User: How can a nanobody's loops cover a patch of mostly hydrophobic β-strand side chains while also satisfying the charged and polar groups at its edges? The target is a bacterial DUF4440 domain-containing protein.

Target sequence: MKVKVLSIKPLTEDVAIVLTASGAGKDATIRYEKLQTLMMIRRSDRWTCAAFQNTDMSPRAKSLYNSSQ

Starting nanobody: QVQLVESGGGLVQAGGSLRLSCAASRRTLMIYSMAWFRQAPGKEREFVAKIRWSSGSTTYGDSVKGRFTISRDKGKNTVYLQMDSLKPEDTAVYYCAAEILLDTPEFTFTNDYWGQGTQVTVSS

Predicted structure:
Amino acid sequence: MKVKVLSIKPLTEDVAIVLTASGAGKDATIRYEKLQTLMMIRRSDRWTCAAFQNTDMSPRAKSLYNSSQ
Amino acid sequence: QVQLVESGGGLVQAGGSLRLSCAASRRTLMIYSMAWFRQAPGKEREFVAKIRWSSGSTTYGDSVKGRFTISRDKGKNTVYLQMDSLKPEDTAVYYCAAEILLDTPEFTFTNDYWGQGTQVTVSS
Repeated sequence: MKVKVLSIKPLTEDVAIVLTASGAGKDATIRYEKLQTLMMIRRSDRWTCAAFQNTDMSPRAKSLYNSSQ
Repeated sequence: QVQLVESGGGLVQAGGSLRLSCAASRRTLMIYSMAWFRQAPGKEREFVAKIRWSSGSTTYGDSVKGRFTISRDKGKNTVYLQMDSLKPEDTAVYYCAAEILLDTPEFTFTNDYWGQGTQVTVSS
């Protein structure tokens, strides 16, 4: 499984929303099929995942994130 | 987008000292570690030093132990490399690297980012 960070959006100094894509394949032929939304929080100087959602990409999302390779 | 900017390279005589800096962009969150690597012409890239961002724990390559010191300033998102007792063999392009760790219920993922490098030249 390969994971790519799509964005990191800070909400506060201690809270960020992270979008990732994940997929399978070899090197240059990775096909991204799922999107993840992560709510990352910092407690006691450590970042942990407070909320997590993993969803299948829609056909439009597959077109966007795989055509930009 | 993580951007790393190295500075502090230059020309120095053997036995001298230099201090390298690498600033991560202001929006860089979730740094797990930062490190220095170097590459001399015709050689493979070599690990120099690493610092664990939260704890401050350090690791050094054998060729630089006792001469180089890595440190960080978490408030400035900056890592430093103090290089003392420099030798001609230390001549290389020095690269800064940052590691981001995402630990989720379904996977653990690391992503590495690299600077463009800064030249250090040690003359005899």

Advisor: Burying nonpolar surface is favorable only if the shapes match and polar groups keep their partners. Initially, the binder's CDR1 loop lies against target Ile8, Pro10 and Trp47, while CDR3 stretches from target Val3 to Phe52. Every structure and every gain, loss or neutral effect here is a computational estimate, not a measurement. Numbering is sequential along each chain, without an antibody scheme.

User: What happens on mutating the binder's asparagine 111 to glutamine?

Advisor: That is predicted to be helpful. In CDR3, Asn111 has no lasting target contact, whereas Gln111 rests on target Val5, probably thanks to its extra methylene. This becomes the best design so far, on which the next step builds.

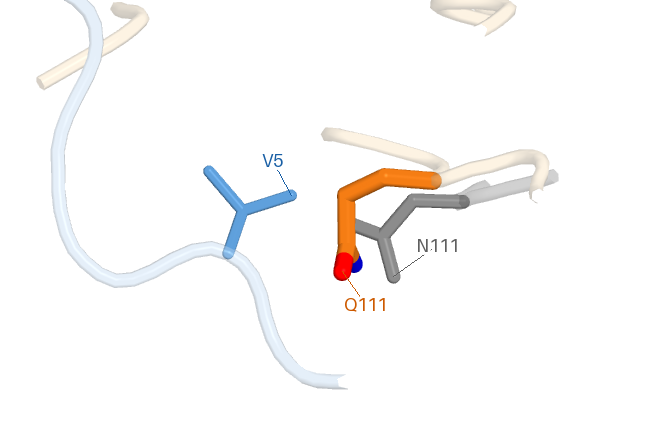
Asparagine 111 to glutamine beside target Val5, with the old side chain gray, the new one orange and target residues blue. Throughout, dashed lines are the polar contacts of just the one model drawn; only those that persist from model to model count as bonds in the text.

User: And aspartate 103 to tyrosine?

Advisor: It is predicted to be very harmful. This CDR3 aspartate only grazes target Met40 and Cys49, yet with tyrosine no reliable binding arrangement emerges. Such light contacts do not explain the loss, though the ring may disturb the loop. Asp103 stays.

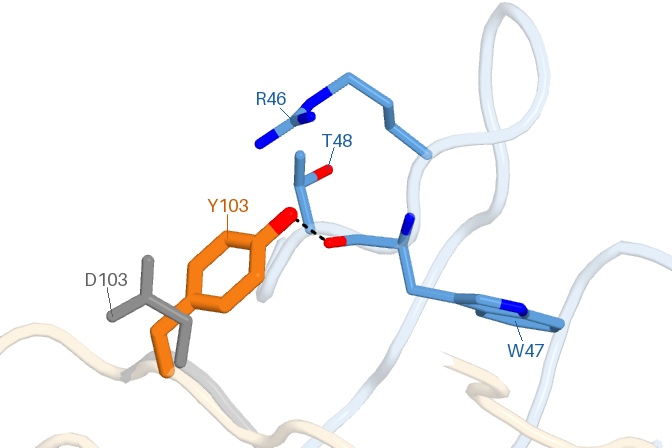
Aspartate 103 to tyrosine, with target Arg46, Trp47 and Thr48.

User: What about methionine 30 to tryptophan, in CDR1?

Advisor: Binding is predicted to diminish sharply. Met30 nestles among target Ile8, Val18, Met40 and Trp47, while the tryptophan variant cannot be placed with confidence. A flexible chain may suit this spot better than a rigid double ring, so Met30 remains.

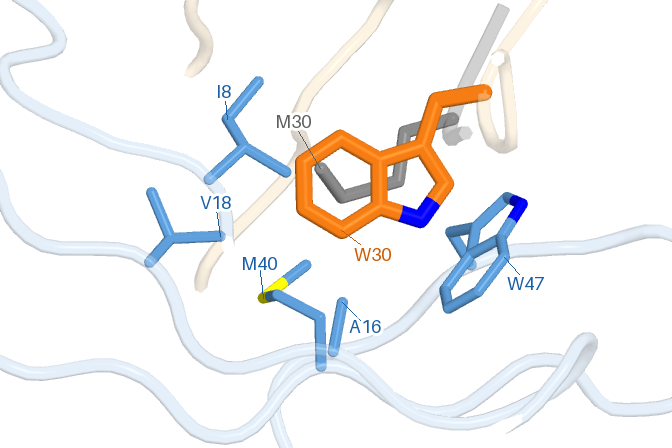
Methionine 30 to tryptophan among target Ile8, Ala16, Val18, Met40 and Trp47.

User: Suppose we combine leucine 29 to serine, methionine 30 to phenylalanine, glutamate 106 to glycine and phenylalanine 107 to isoleucine?

Advisor: The set is expected to hurt badly and is dropped. Besides Met30, it replaces Leu29, which touches target Pro10 and Trp47; Glu106, which hydrogen-bonds to target Asn54; and Phe107, which covers target Met1, Val3, Gln36 and Phe52. The resulting complex is too uncertain to read, and no single mutation can be blamed.

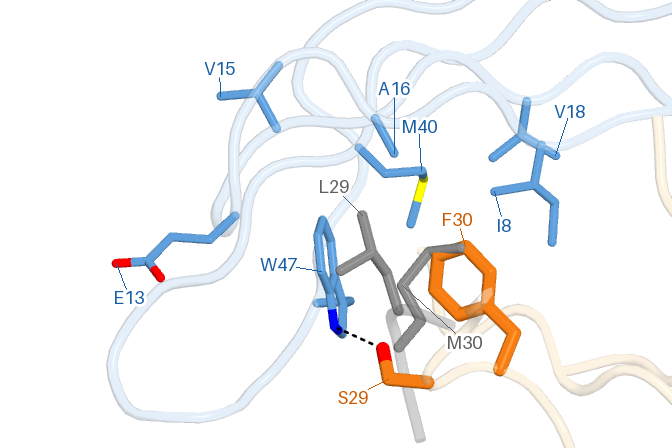
Methionine 30 to phenylalanine and leucine 29 to serine, near target Ile8, Val18, Met40 and Trp47.

User: How does leucine 102 to tryptophan fare?

Advisor: It is predicted to destabilize the complex. Leu102 of CDR3 sits against target Val18, Leu38 and Met40, a natural match for an aliphatic side chain. Tryptophan yields no dependable placement, perhaps because it is too bulky, and leucine is retained.

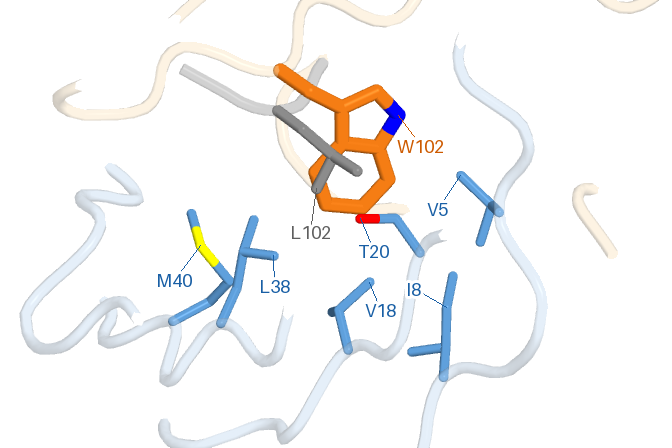
Leucine 102 to tryptophan, facing target Val18, Leu38 and Met40.

User: What of arginine 27 to lysine, serine 54 to glutamine, threonine 104 to alanine and glutamate 106 to proline together?

Advisor: They are predicted to be strongly harmful and are left behind. Beforehand, Arg27 leans on target Pro10, Ser54 brushes target Asp45, Thr104 meets target Leu38 and Phe52, and Glu106 bonds to target Asn54. Afterwards, the binder's position is unclear. Lost packing or a proline-constrained CDR3 could contribute, but the effects cannot be separated.

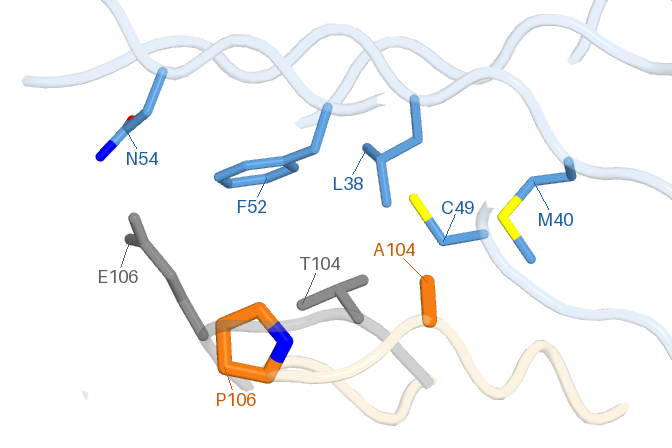
Threonine 104 to alanine and glutamate 106 to proline, with target Leu38, Cys49, Phe52 and Asn54.

User: And serine 55 to glycine, isoleucine 100 to methionine, phenylalanine 107 to methionine and phenylalanine 109 to valine?

Advisor: This combination is predicted to boost binding greatly, making it the best design so far. The binder shifts. In CDR2, Gly55 forms a backbone hydrogen bond to target Asp45, where serine had no regular partner. In CDR3, Met100 just reaches target Val5 and Ile8, while Met107 keeps only target Gln36 and Val109 only target Val3 from the phenylalanines' contacts.

In CDR1, Leu29 leaves target Pro10 and Trp47, and Met30 trades target Ile8 for Pro10, Glu13 and Ala16. The new seating may matter more than the aromatic packing surrendered, though this step cannot divide the credit.

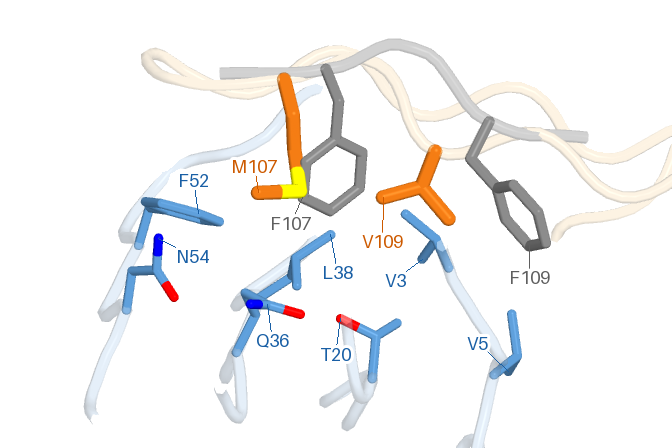
Phenylalanine 107 to methionine and phenylalanine 109 to valine, with target Val3, Val5, Gln36 and Phe52.

User: What follows from threonine 28 to glutamate, serine 54 to asparagine, aspartate 103 to serine and threonine 104 to aspartate?

Advisor: The complex is predicted to be severely destabilized, so none is kept. Thr28 and Asp103 had skimmed target Pro10 and Cys49 respectively, Ser54 lay against target Arg42, and Thr104 against target Leu38, Cys49 and Phe52. No trustworthy arrangement replaces this. A carboxylate on that nonpolar patch is one plausible, unisolated cause.

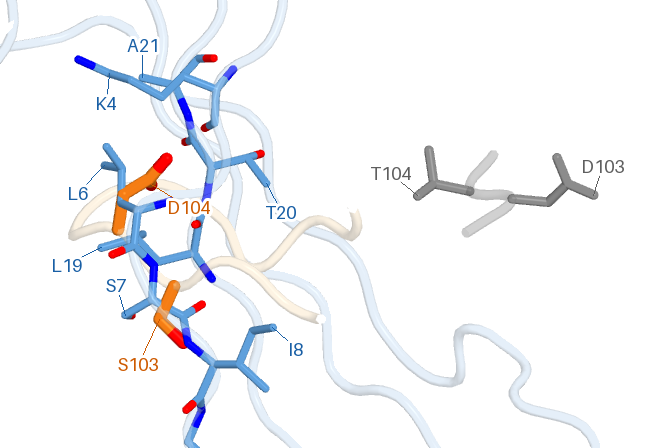
Threonine 104 to aspartate and aspartate 103 to serine, overlaid on the earlier design's pose, with target residues including Leu6, Ile8 and Leu19.

User: What does glycine 55 to serine do alone?

Advisor: This reversal is expected to hurt considerably. Position 55 loses its backbone bond to target Asp45, which pairs with the binder's framework Lys74 instead. As the binder moves, Met30 returns from target Pro10 and Glu13 to Val18 and Met40. Glycine stays, and it evidently matters in this background, perhaps by permitting a turn that serine disfavors.

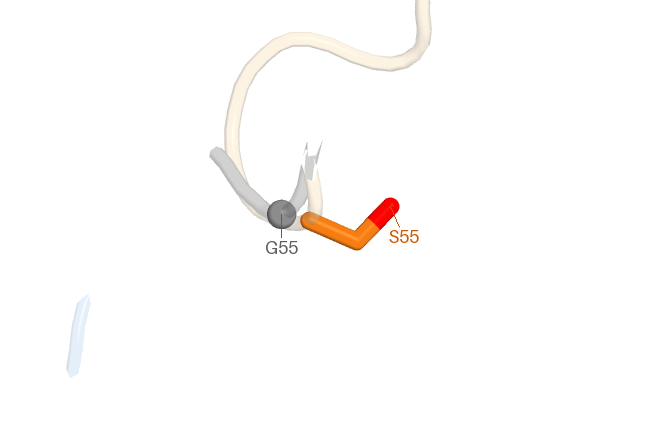
Glycine 55 to serine, with the old binder laid onto the new pose and no target residue near enough to draw.

User: And next door, serine 54 to tyrosine?

Advisor: It is predicted to diminish binding greatly and is discarded. Tyr54 touches target Glu13 in place of Arg42, and binder Gly56 loses its backbone bond to target Asp45. Binder Arg52 does escape the like charge of target Arg46, but the ring probably displaces the CDR2 turn at greater cost.

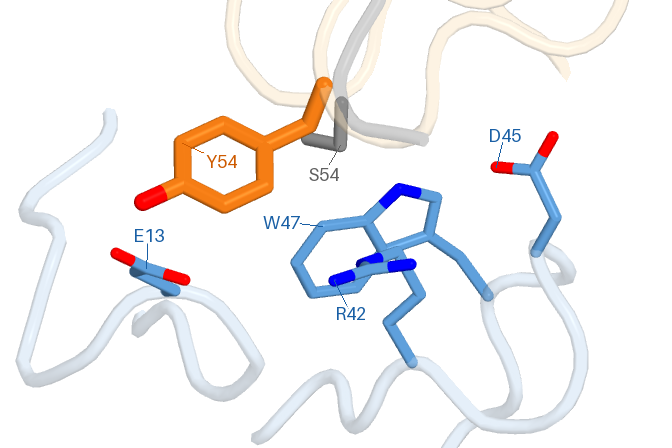
Serine 54 to tyrosine, with target Glu13, Arg42, Asp45 and Trp47.

User: How about tyrosine 32 to phenylalanine?

Advisor: That is predicted to be harmless, with no clear gain. The CDR1 ring's contact with target Ile8 becomes lighter, and the hydroxyl appears dispensable. The best design so far keeps tyrosine.

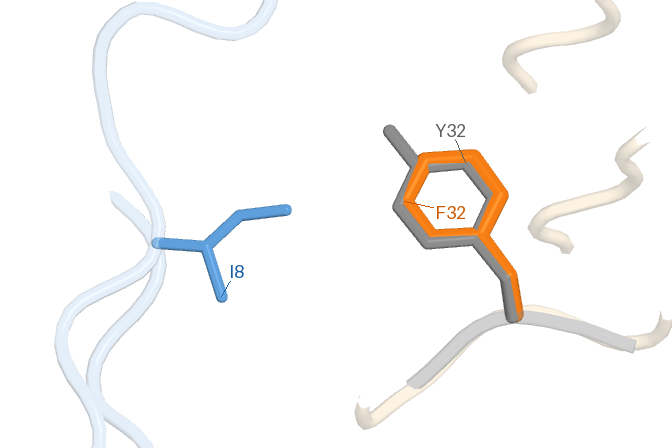
Tyrosine 32 to phenylalanine beside target Ile8.

User: What about isoleucine 31 to threonine?

Advisor: A large loss of binding is predicted. Ile31 lies against target Ile8 and Trp47, but the smaller, more polar threonine holds neither. The binder slides, Tyr32 leaves target Ile8, and Met30 falls back to target Val18 and Met40. Hydrophobic bulk here seems to anchor CDR1, so threonine is rejected.

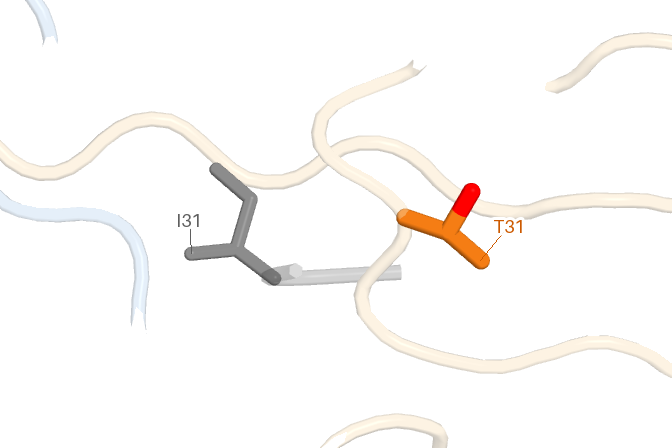
Isoleucine 31 to threonine, with the old binder laid onto the new pose and no target residue within drawing range.

User: And serine 57 to threonine?

Advisor: It is expected neither to help nor to hurt. Both residues hydrogen-bond to target Asp45 through backbone and side chain, so the added methyl changes little in CDR2. Ser57 stays.

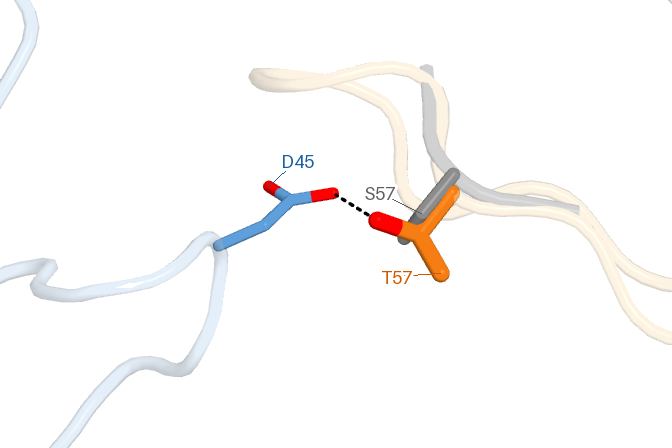
Serine 57 to threonine beside target Asp45.

User: What comes of threonine 28 to isoleucine?

Advisor: The mutation is predicted to be highly harmful and is not adopted. Thr28 only brushes target Pro10, and Ile28 has no persistent contact. The binder repositions, with Leu29 on target Pro10 and Met30 moving to target Val18 and Met40. So faint a contact hardly explains this; threonine may help shape CDR1.

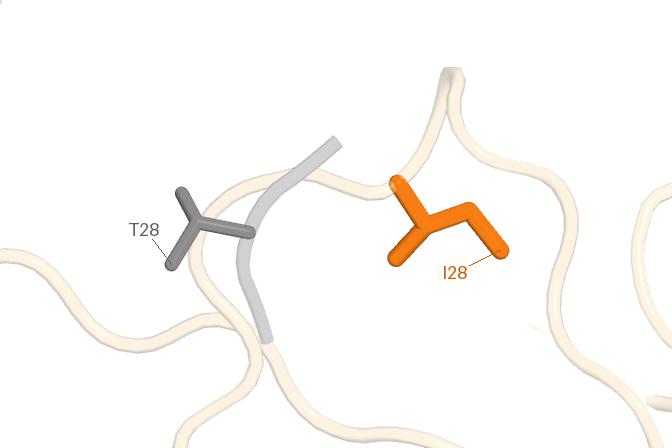
Threonine 28 to isoleucine, with the old binder laid onto the new pose and no target residue close enough to show.

User: Suppose we take tyrosine 32 to asparagine, arginine 52 to methionine, leucine 102 to isoleucine and valine 109 to isoleucine?

Advisor: Together they are predicted to destabilize the complex markedly and are set aside. Position 32 loses target Ile8, position 52 loses target Asp45, and position 102 loses target Leu38 while keeping Val18 and Met40. Ile109 still meets target Val3. The binder shifts, pulling Met30 off target Pro10, Glu13 and Ala16. Removing the repulsion from target Arg46 does not rescue the set, and individual effects remain unknown.

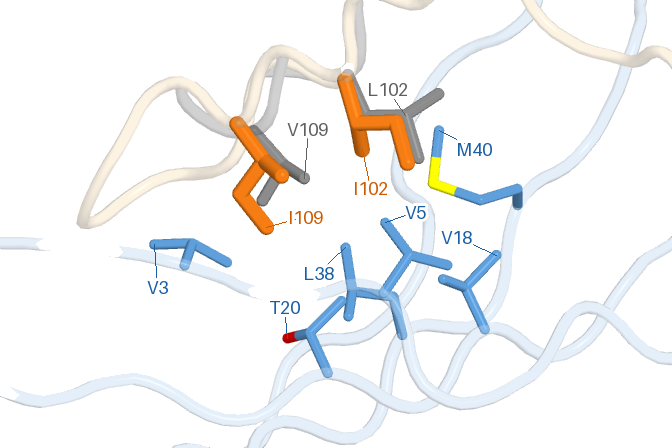
Leucine 102 to isoleucine and valine 109 to isoleucine, with target Val3, Val18, Leu38 and Met40.

User: And isoleucine 31 to leucine?

Advisor: This is expected to help and is carried forward. Leu31 keeps target Ile8 and Trp47 and adds Ala16, probably because branching farther from the backbone fits better. Binder Met100 also settles onto target Val5, while Tyr32 releases target Ile8.

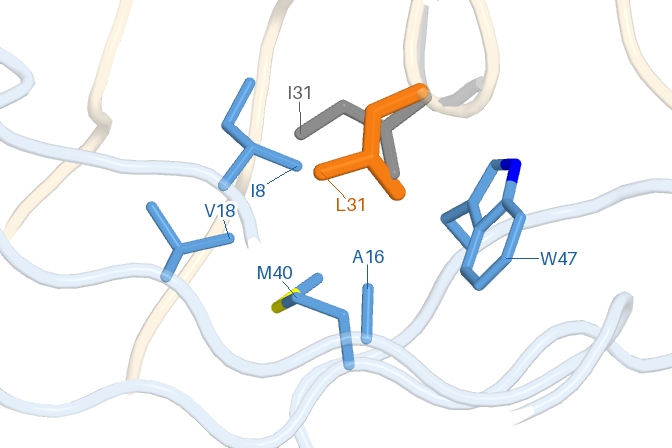
Isoleucine 31 to leucine among target Ile8, Ala16, Val18, Met40 and Trp47.

User: Which design is best overall?

Advisor: That one, with Leu31, Gly55, Met100, Met107, Val109 and Gln111. It is predicted to bind far better than the start, through a confidently modelled interface.

Final nanobody: QVQLVESGGGLVQAGGSLRLSCAASRRTLMLYSMAWFRQAPGKEREFVAKIRWSGGSTTYGDSVKGRFTISRDKGKNTVYLQMDSLKPEDTAVYYCAAEMLLDTPEMTVTQDYWGQGTQVTVSS

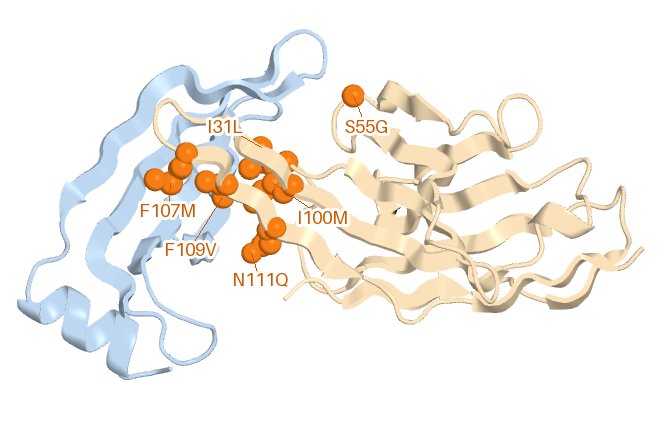
The final complex, with the target pale blue, the binder pale orange and side chains differing from the start as orange spheres.

User: So what does this target want from a binder?

Advisor: The predictions favor nonaromatic hydrophobic side chains at the core: binder Met30 and Leu31 around target Ala16 and Trp47, and Leu102 on target Val18, Leu38 and Met40. Binder Met100, Val109 and Gln111 cover the target's Val3–Ile8 stretch, while Thr104, Pro105 and Glu106 surround target Phe52, with Glu106 bonding to target Asn54. At target Asp45, they favor a compact CDR2 turn offering hydrogen bonds, with Ser54, Gly55, Gly56 and serine or threonine at 57.

They disfavor tryptophan at binder positions 30 and 102, tyrosine at 54 and 103, threonine at 31, serine at 55 and isoleucine at 28. Even residues that scarcely touch the target deserve care, since they may hold the loops in shape.